Target: arsenate reductase from bacteria (the chain shown may be a single domain of it).

Target sequence: MILLHNPRCSKSRQALAILEERGCDFQTRLYLEEPLSKSELQEILGFLSMEPSELVRKGEQAYKDGNLKSSTEEEILDAMLIEPKLIERPILVVSGKAVVGRPPENVLELIS

Starting binder, a 75-residue minibinder: GIERLIRIVERLIEVVDRIVNRLYKRIKRRVPDPEERQILEDKVENIEEEIVRPLYRRLRRLKRERRRERRRRQQ

Nothing below has been measured: the structures are computed, and every effect reported rests on how a structure prediction model rates the interface.

## Variant 1: N46S

The first mutation, N46S, is expected to hurt binding when compared with the template, which here is the starting binder. Asn46 sits on the binder's second helix, where it hydrogen-bonds to the target's Arg57 and Glu60. Ser46 loses the contact with Arg57 and only grazes Glu60. A new hydrogen bond between the binder's Asp17 and the target's Ser10 doesn't make up for this. Serine is polar too, but it is probably too short to do asparagine's job. The template stays as it was.

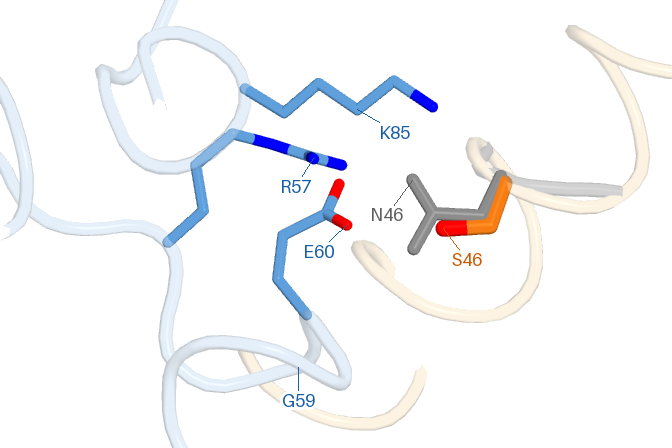
Close-up of N46S, with the old side chain in gray, the new one in orange and the target's Arg57, Gly59, Glu60 and Lys85 in blue. Each close-up shows one of several predicted models, with close polar atoms joined by dashes; the discussion ignores those that don't recur across predictions.

## Variant 2: R60K

R60K is predicted to be harmless, leaving computed binding about where it was. Arg60, near the end of the second helix, forms a salt bridge with the target's Glu33. Lys60 keeps the positive charge but has no lasting contact with the target. Meanwhile, the binder's Glu49 picks up a hydrogen bond to the target's Asn6. The salt bridge to Glu33 may simply contribute little. With no gain to carry forward, the template keeps Arg60.

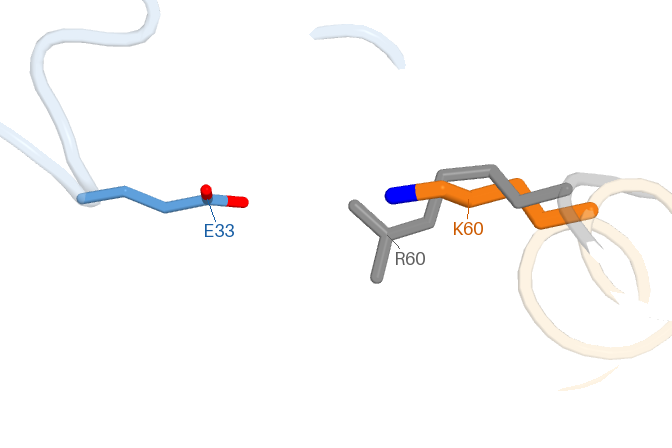
Close-up of R60K beside the target's Glu33.

## Variant 3: V20A, E35F, N46Y and E48D

This variant combines V20A on the first helix with E35F, N46Y and E48D on the second, and it is predicted to bind far more weakly than the template. In the template, Val20 makes only slight contact with the target's Ser10, and Glu35 lies against Lys58. Asn46 hydrogen-bonds to Arg57 and Glu60, while Glu48 reaches Cys9, Ser10 and Arg13. The model can't place the new side chains reliably, so their contacts can't be read. Bulky tyrosine may be a poor stand-in for compact, polar asparagine, but four mutations arrive together and none can be singled out.

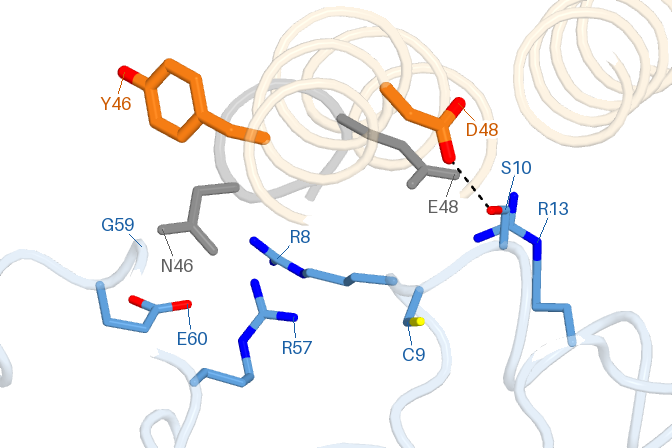
Close-up of E48D and N46Y with the target's Arg8, Cys9, Ser10, Arg13, Arg57, Gly59 and Glu60.

## Variant 4: V52Y

With V52Y, computed binding goes down. Val52 is a small, greasy residue on the second helix that rests against the target's Arg8. The predicted position of Tyr52 is too uncertain to show what replaces that contact. A likely reason for the drop is size, since a large aromatic ring needs much more room than valine. Val52 stays in the template.

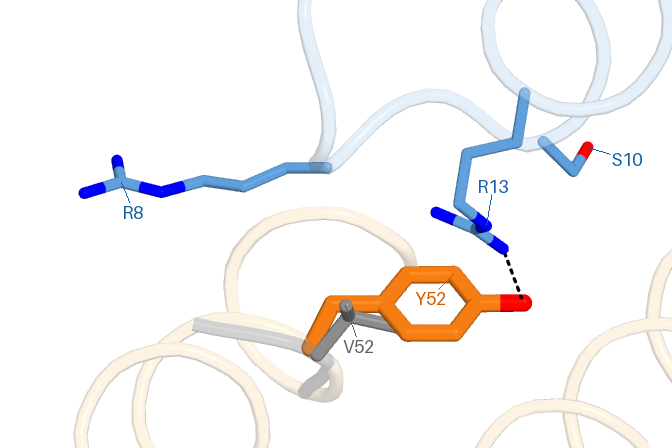
Close-up of V52Y near the target's Arg8, Ser10 and Arg13.

## Variant 5: N21S, D42R, E48R and R53I

N21S, D42R, E48R and R53I together come out far behind the template in the prediction. Asn21 hydrogen-bonds to the target's Lys11. Asp42 and Glu48 form salt bridges with Arg57 and Arg13, and Arg53 packs against Arg8. The new complex isn't predicted clearly enough to trace any contacts. D42R and E48R both put a positive charge where a negative one had faced a target arginine, so repulsion is a plausible cause. How much N21S and R53I matter remains unknown.

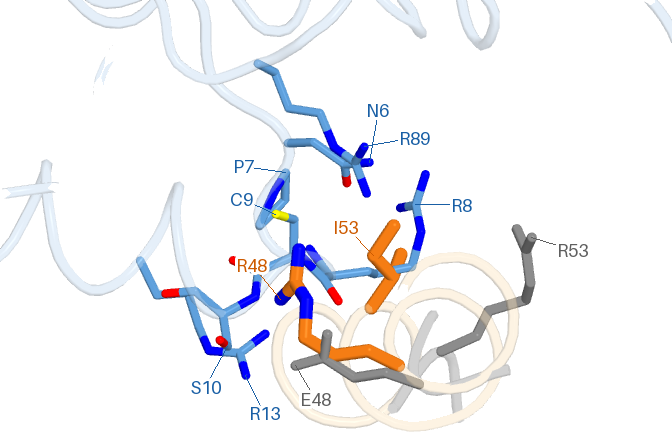
Close-up of E48R and R53I, with the variant laid onto the earlier design's pose and the target's Asn6, Pro7, Arg8, Cys9, Ser10, Arg13 and Arg89 shown.

## Variant 6: D42E

D42E is predicted to bind more weakly than the template. Asp42 is a busy residue: it has a salt bridge with the target's Arg57, hydrogen bonds to the backbone of Lys58 and Gly59, and an unfavorable negative neighbor in Glu88. Glu42 can't be placed with confidence. It has the same charge on a longer side chain, a combination that may sit awkwardly so close to Glu88. Asp42 remains.

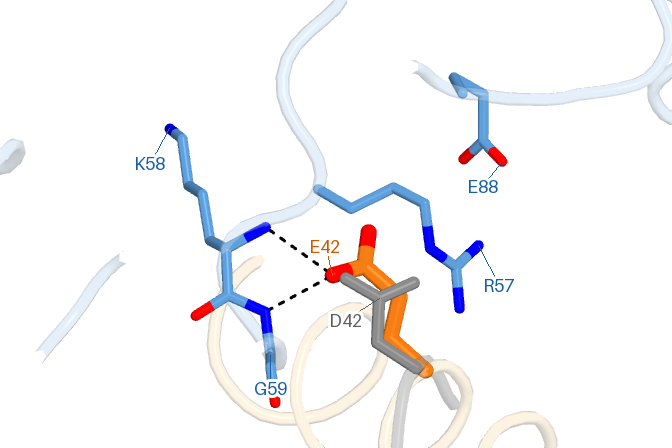
Close-up of D42E with the target's Arg57, Lys58, Gly59 and Glu88.

## Variant 7: Q38N, E45K, N46S and V52E

The set Q38N, E45K, N46S and V52E is expected to hurt badly. In the template, Gln38 hydrogen-bonds to the backbone of the target's Val56, and Glu45 forms salt bridges with Arg57, Arg89 and Arg102. Asn46 and Val52 contact Arg57 and Glu60, and Arg8, respectively. None of the replacements has a dependable predicted position. E45K points a positive charge at three arginines, which probably weighs on the result, and N46S is already unfavorable alone. The shares of the four can't be separated.

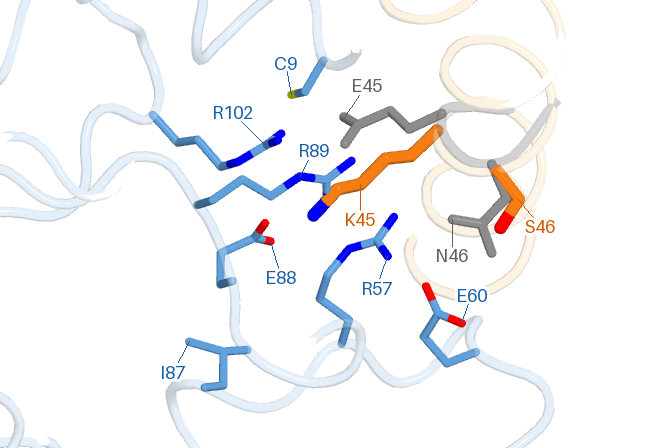
Close-up of E45K and N46S, with the variant laid onto the earlier design's pose and the target's Cys9, Arg57, Glu60, Ile87, Glu88, Arg89 and Arg102 shown.

## Variant 8: E49N

A single mutation, E49N, sends computed binding down sharply. Glu49 sits on the second helix, where it packs against the target's Arg8 and forms a salt bridge with it. Asparagine is still polar but has no charge, so it can't form that salt bridge. The model gives no trustworthy picture of what Asn49 does instead. Losing the negative charge opposite Arg8 is the simplest explanation, and the template keeps Glu49.

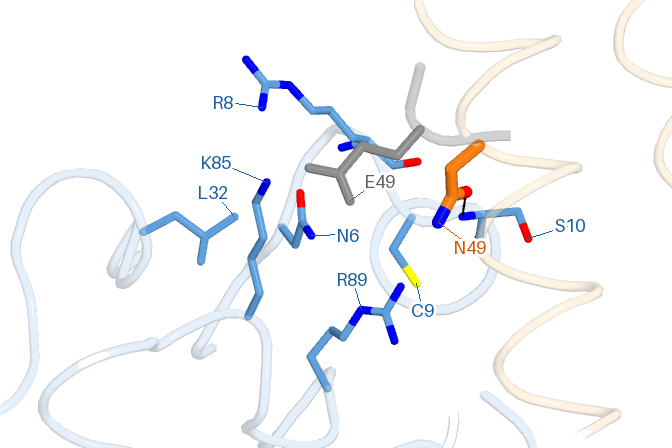
Close-up of E49N with the target's Asn6, Arg8, Cys9, Ser10, Leu32, Lys85 and Arg89.

## Variant 9: D17R, V20A, I39M and D42Q

D17R and V20A on the first helix, joined by I39M and D42Q on the second, come out far behind in the prediction. Asp17 forms a salt bridge with the target's Arg13, and Ile39 packs on Lys58 and Gly59. Asp42 binds Arg57 and the neighboring backbone. The contacts of the new residues are too poorly defined to describe. D17R sets one arginine against another, a probable source of trouble, but the result says nothing firm about the other three mutations.

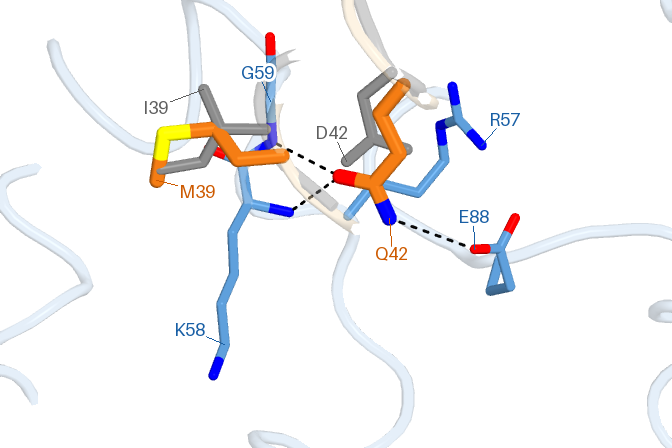
Close-up of D42Q and I39M with the target's Arg57, Lys58, Gly59 and Glu88.

## Variant 10: E48D

E48D makes no real difference to predicted binding. Glu48 has a salt bridge with the target's Arg13, a hydrogen bond to the backbone of Ser10, and packing on Cys9 and Ser10. The shorter Asp48 only skims Ser10. Nearby, the binder's Glu49 trades its salt bridge with Arg8 for one with Arg89 and gains a hydrogen bond to Asn6, while Ile13 and Val52 lose their packing. Glu49's new partners may offset the losses, though the contacts don't settle it. The template keeps Glu48.

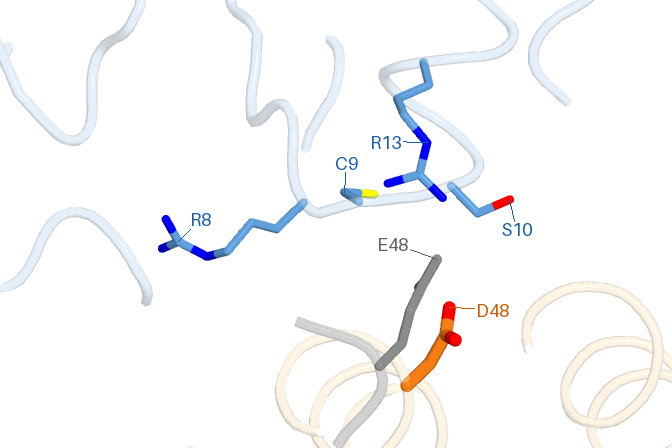
Close-up of E48D with the target's Arg8, Cys9, Ser10 and Arg13.

## Variant 11: K43H, N46D, E49N and Y56H

K43H, N46D, E49N and Y56H, all on the second helix, are together predicted to be very harmful. Lys43 has little contact with the target's Gly59, whereas Tyr56 packs on Pro7. Asn46 hydrogen-bonds to Arg57 and Glu60, and Glu49 pairs with Arg8. No contact in the new complex can be assigned with any certainty. E49N is strongly unfavorable by itself, so it may account for much of the drop, but the other three can't be cleared or blamed.

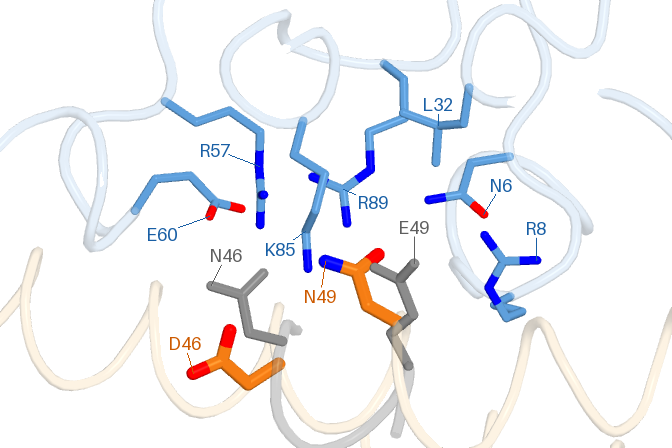
Close-up of E49N and N46D, with the variant laid onto the earlier design's pose and the target's Asn6, Arg8, Leu32, Arg57, Glu60, Lys85 and Arg89 shown.

## Variant 12: Y24F, N46G, E49R and R53H

The combination of Y24F, N46G, E49R and R53H is expected to hurt a great deal. Tyr24, on the first helix, packs on the target's Lys11. Asn46 supplies hydrogen bonds to Arg57 and Glu60, and Glu49 and Arg53 both lie against Arg8. Once again, the model leaves the replacements without a clear placement. E49R turns an attraction to Arg8 into a repulsion, and glycine has no side chain to replace Asn46's. Either could matter, and the test doesn't say which.

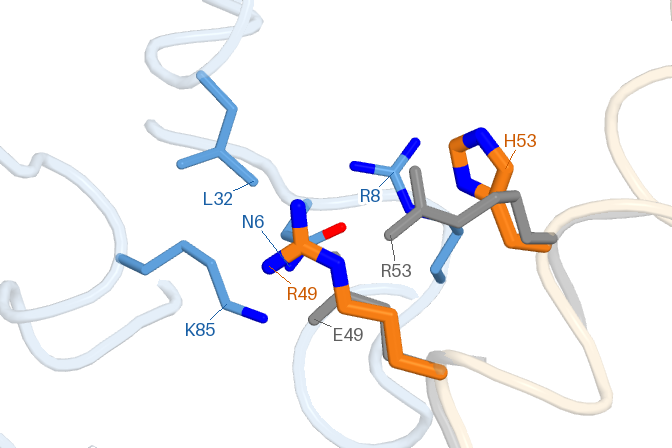
Close-up of E49R and R53H, with the variant laid onto the earlier design's pose and the target's Asn6, Arg8, Leu32 and Lys85 shown.

## Variant 13: N46Q

N46Q comes out behind the template. Gln46 keeps the hydrogen bond to the target's Glu60 but loses the one to Arg57. There are gains elsewhere, as the binder's Lys43 packs on Gly59 and Glu49 hydrogen-bonds to Asn6, but Arg53 also ends up near the like-charged Lys85. Glutamine has the same chemical group as asparagine on a longer side chain, so the extra length is the likely problem. Asn46 stays.

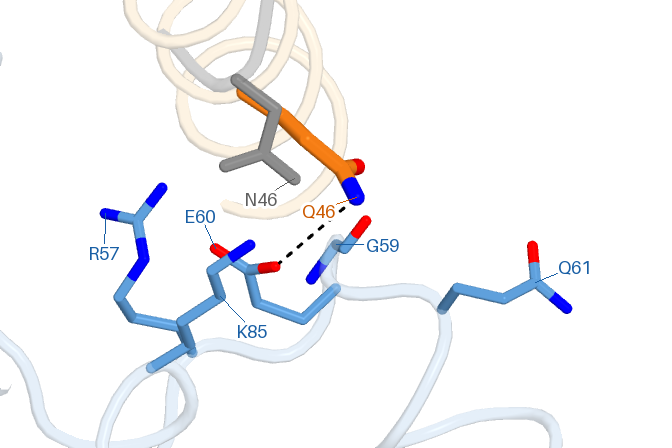
Close-up of N46Q with the target's Arg57, Gly59, Glu60, Gln61 and Lys85.

## Variant 14: E49D

E49D is predicted to bind more tightly than the template. Asp49 still packs on the target's Arg8 and keeps the salt bridge, while the binder's Asn46 loses its hydrogen bond to Glu60. The contact list alone doesn't explain the gain. Perhaps a shorter side chain that keeps its negative charge simply fits better beside Arg8. The mutation is carried forward, so the template now has Asp49.

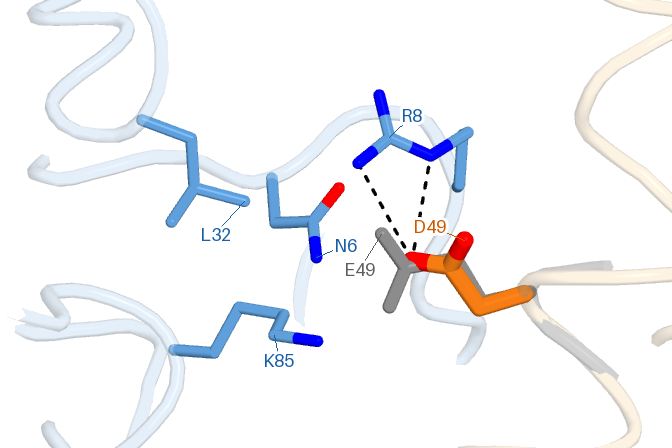
Close-up of E49D with the target's Asn6, Arg8, Leu32 and Lys85.

## Variant 15: Y56I

Added to the Asp49 template, Y56I is predicted to be helpful. Tyr56, on the second helix, packs on the target's Pro7, and Ile56 packs on both Pro7 and Arg8. The binder's Asn46 regains its hydrogen bond to Glu60, although Arg53 now sits near the like-charged Lys85. A compact, greasy side chain seems to suit this spot better than a large ring with a polar end. The template now carries E49D and Y56I.

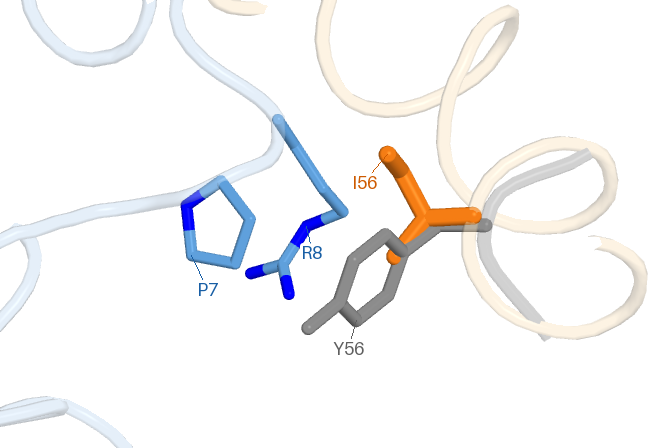
Close-up of Y56I with the target's Pro7 and Arg8.

## Variant 16: D17H, V20I, I56T and R60L

D17H, V20I, I56T and R60L together send computed binding down by a large margin. None of the four new side chains keeps a stable contact with the target. Gone are Asp17's salt bridge with Arg13, Ile56's packing on Pro7 and Arg8, and Arg60's salt bridge with Glu33. Other contacts shift too: the binder's Glu35 now reaches the target's Tyr63 and Lys69, while Ile13, Tyr24 and Glu48 lose packing. Losing Asp17's negative charge and Ile56's greasy surface may both contribute, but the test doesn't divide the damage.

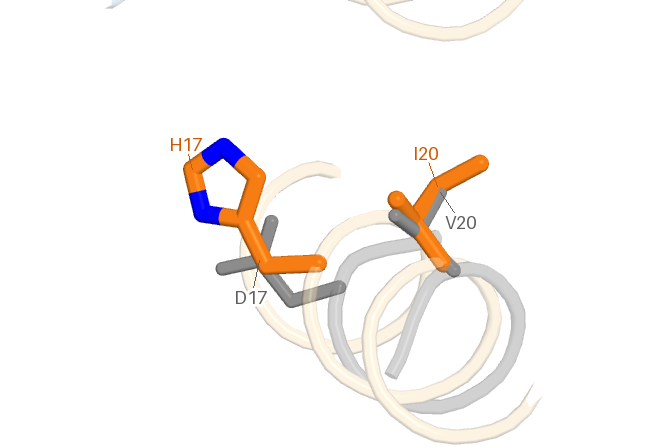
Close-up of D17H and V20I, with the old binder laid onto the new pose and no target residue close enough to be drawn.

## Variant 17: Q38N, E45A, E50F and R53I

Q38N, E45A, E50F and R53I, all on the second helix, are jointly predicted to bind far more weakly. In the current template, Gln38 and Glu50 have no lasting contact with the target. Glu45 forms salt bridges with Arg57, Arg89 and Arg102, and Arg53 packs on Arg8. The new interface is too uncertain to interpret. Alanine can't form Glu45's salt bridges, which makes E45A a reasonable suspect, though not a proven one.

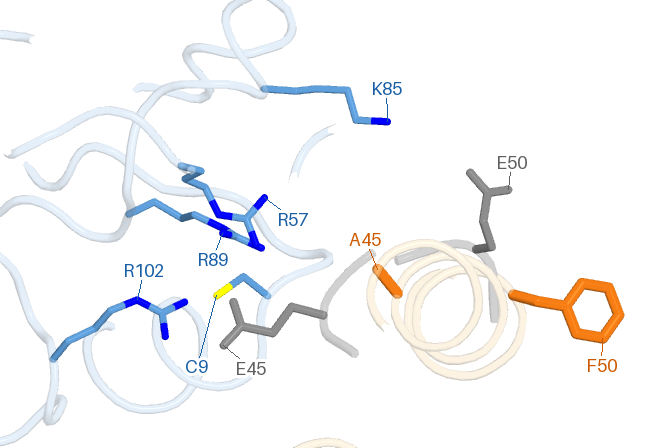
Close-up of E45A and E50F with the target's Cys9, Arg57, Lys85, Arg89 and Arg102.

## Variant 18: Y24E, D42Q, E48Q and V52L

Y24E on the first helix, with D42Q, E48Q and V52L on the second, comes out ahead of the template. Glu24 replaces packing on the target's Lys11 with a salt bridge. Gln42 gives up the salt bridge with Arg57 but still packs there, keeps its hydrogen bonds to the backbone of Lys58 and Gly59, and adds one to Glu88. Leu52 still packs on Arg8, while Gln48 has only faint contacts. Elsewhere, Glu45 gains a salt bridge with Lys11 and Asp49 a hydrogen bond to Asn6, but Asn46 loses Arg57. Removing a negative charge beside Glu88 may help, yet the four mutations share the credit. All four join the template.

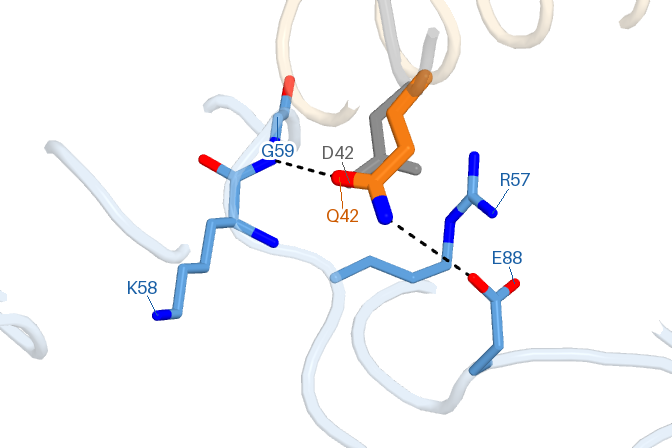
Close-up of D42Q with the target's Arg57, Lys58, Gly59 and Glu88.

## The best design

This last variant is the best of the series, and its predicted binding is far stronger than that of the starting binder. It carries Y24E, D42Q, E48Q, E49D, V52L and Y56I.

Final binder: GIERLIRIVERLIEVVDRIVNRLEKRIKRRVPDPEERQILEQKVENIQDEILRPLIRRLRRLKRERRRERRRRQQ

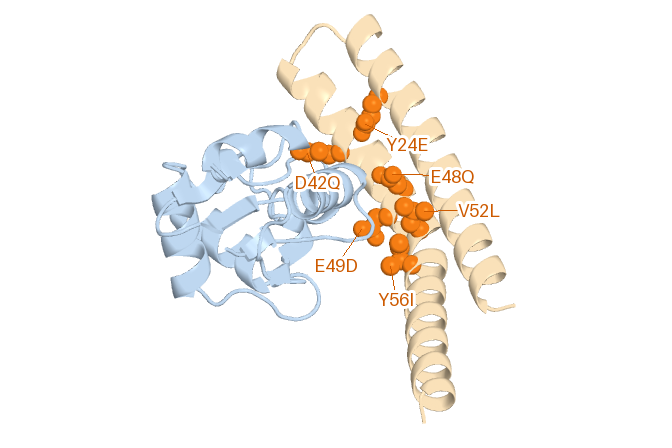
The whole final complex, with the target in pale blue, the binder in pale orange and the side chains that differ from the start as orange spheres.

## What this target wants from a binder

The predictions favor a binder whose second helix brings negative charge to a strongly positive surface. Position 49 is the clearest case: aspartate beats glutamate opposite the target's Arg8, and neutral asparagine is very unfavorable. Position 45 appears to want glutamate, facing Lys11, Arg57, Arg89 and Arg102, although lysine and alanine were tried there only in combinations. Aspartate at 17, opposite Arg13, rests on similarly indirect evidence.

Charge needs care near the target's Glu88. At position 42, glutamate is worse than aspartate, while neutral glutamine belongs to the best design, though also to one poor combination. Position 46 favors asparagine: serine and glutamine each do worse alone, even though asparagine's own hydrogen bonds come and go.

Around Pro7 and Arg8, compact greasy residues look best. Isoleucine improves on tyrosine at 56, and valine does better than tyrosine at 52, where leucine also works within the best design. Positions 48 and 60 seem more forgiving, since E48D and R60K change little. Above all, the predictions advise against placing positive charges opposite the target's arginines, a feature of several of the weakest combinations.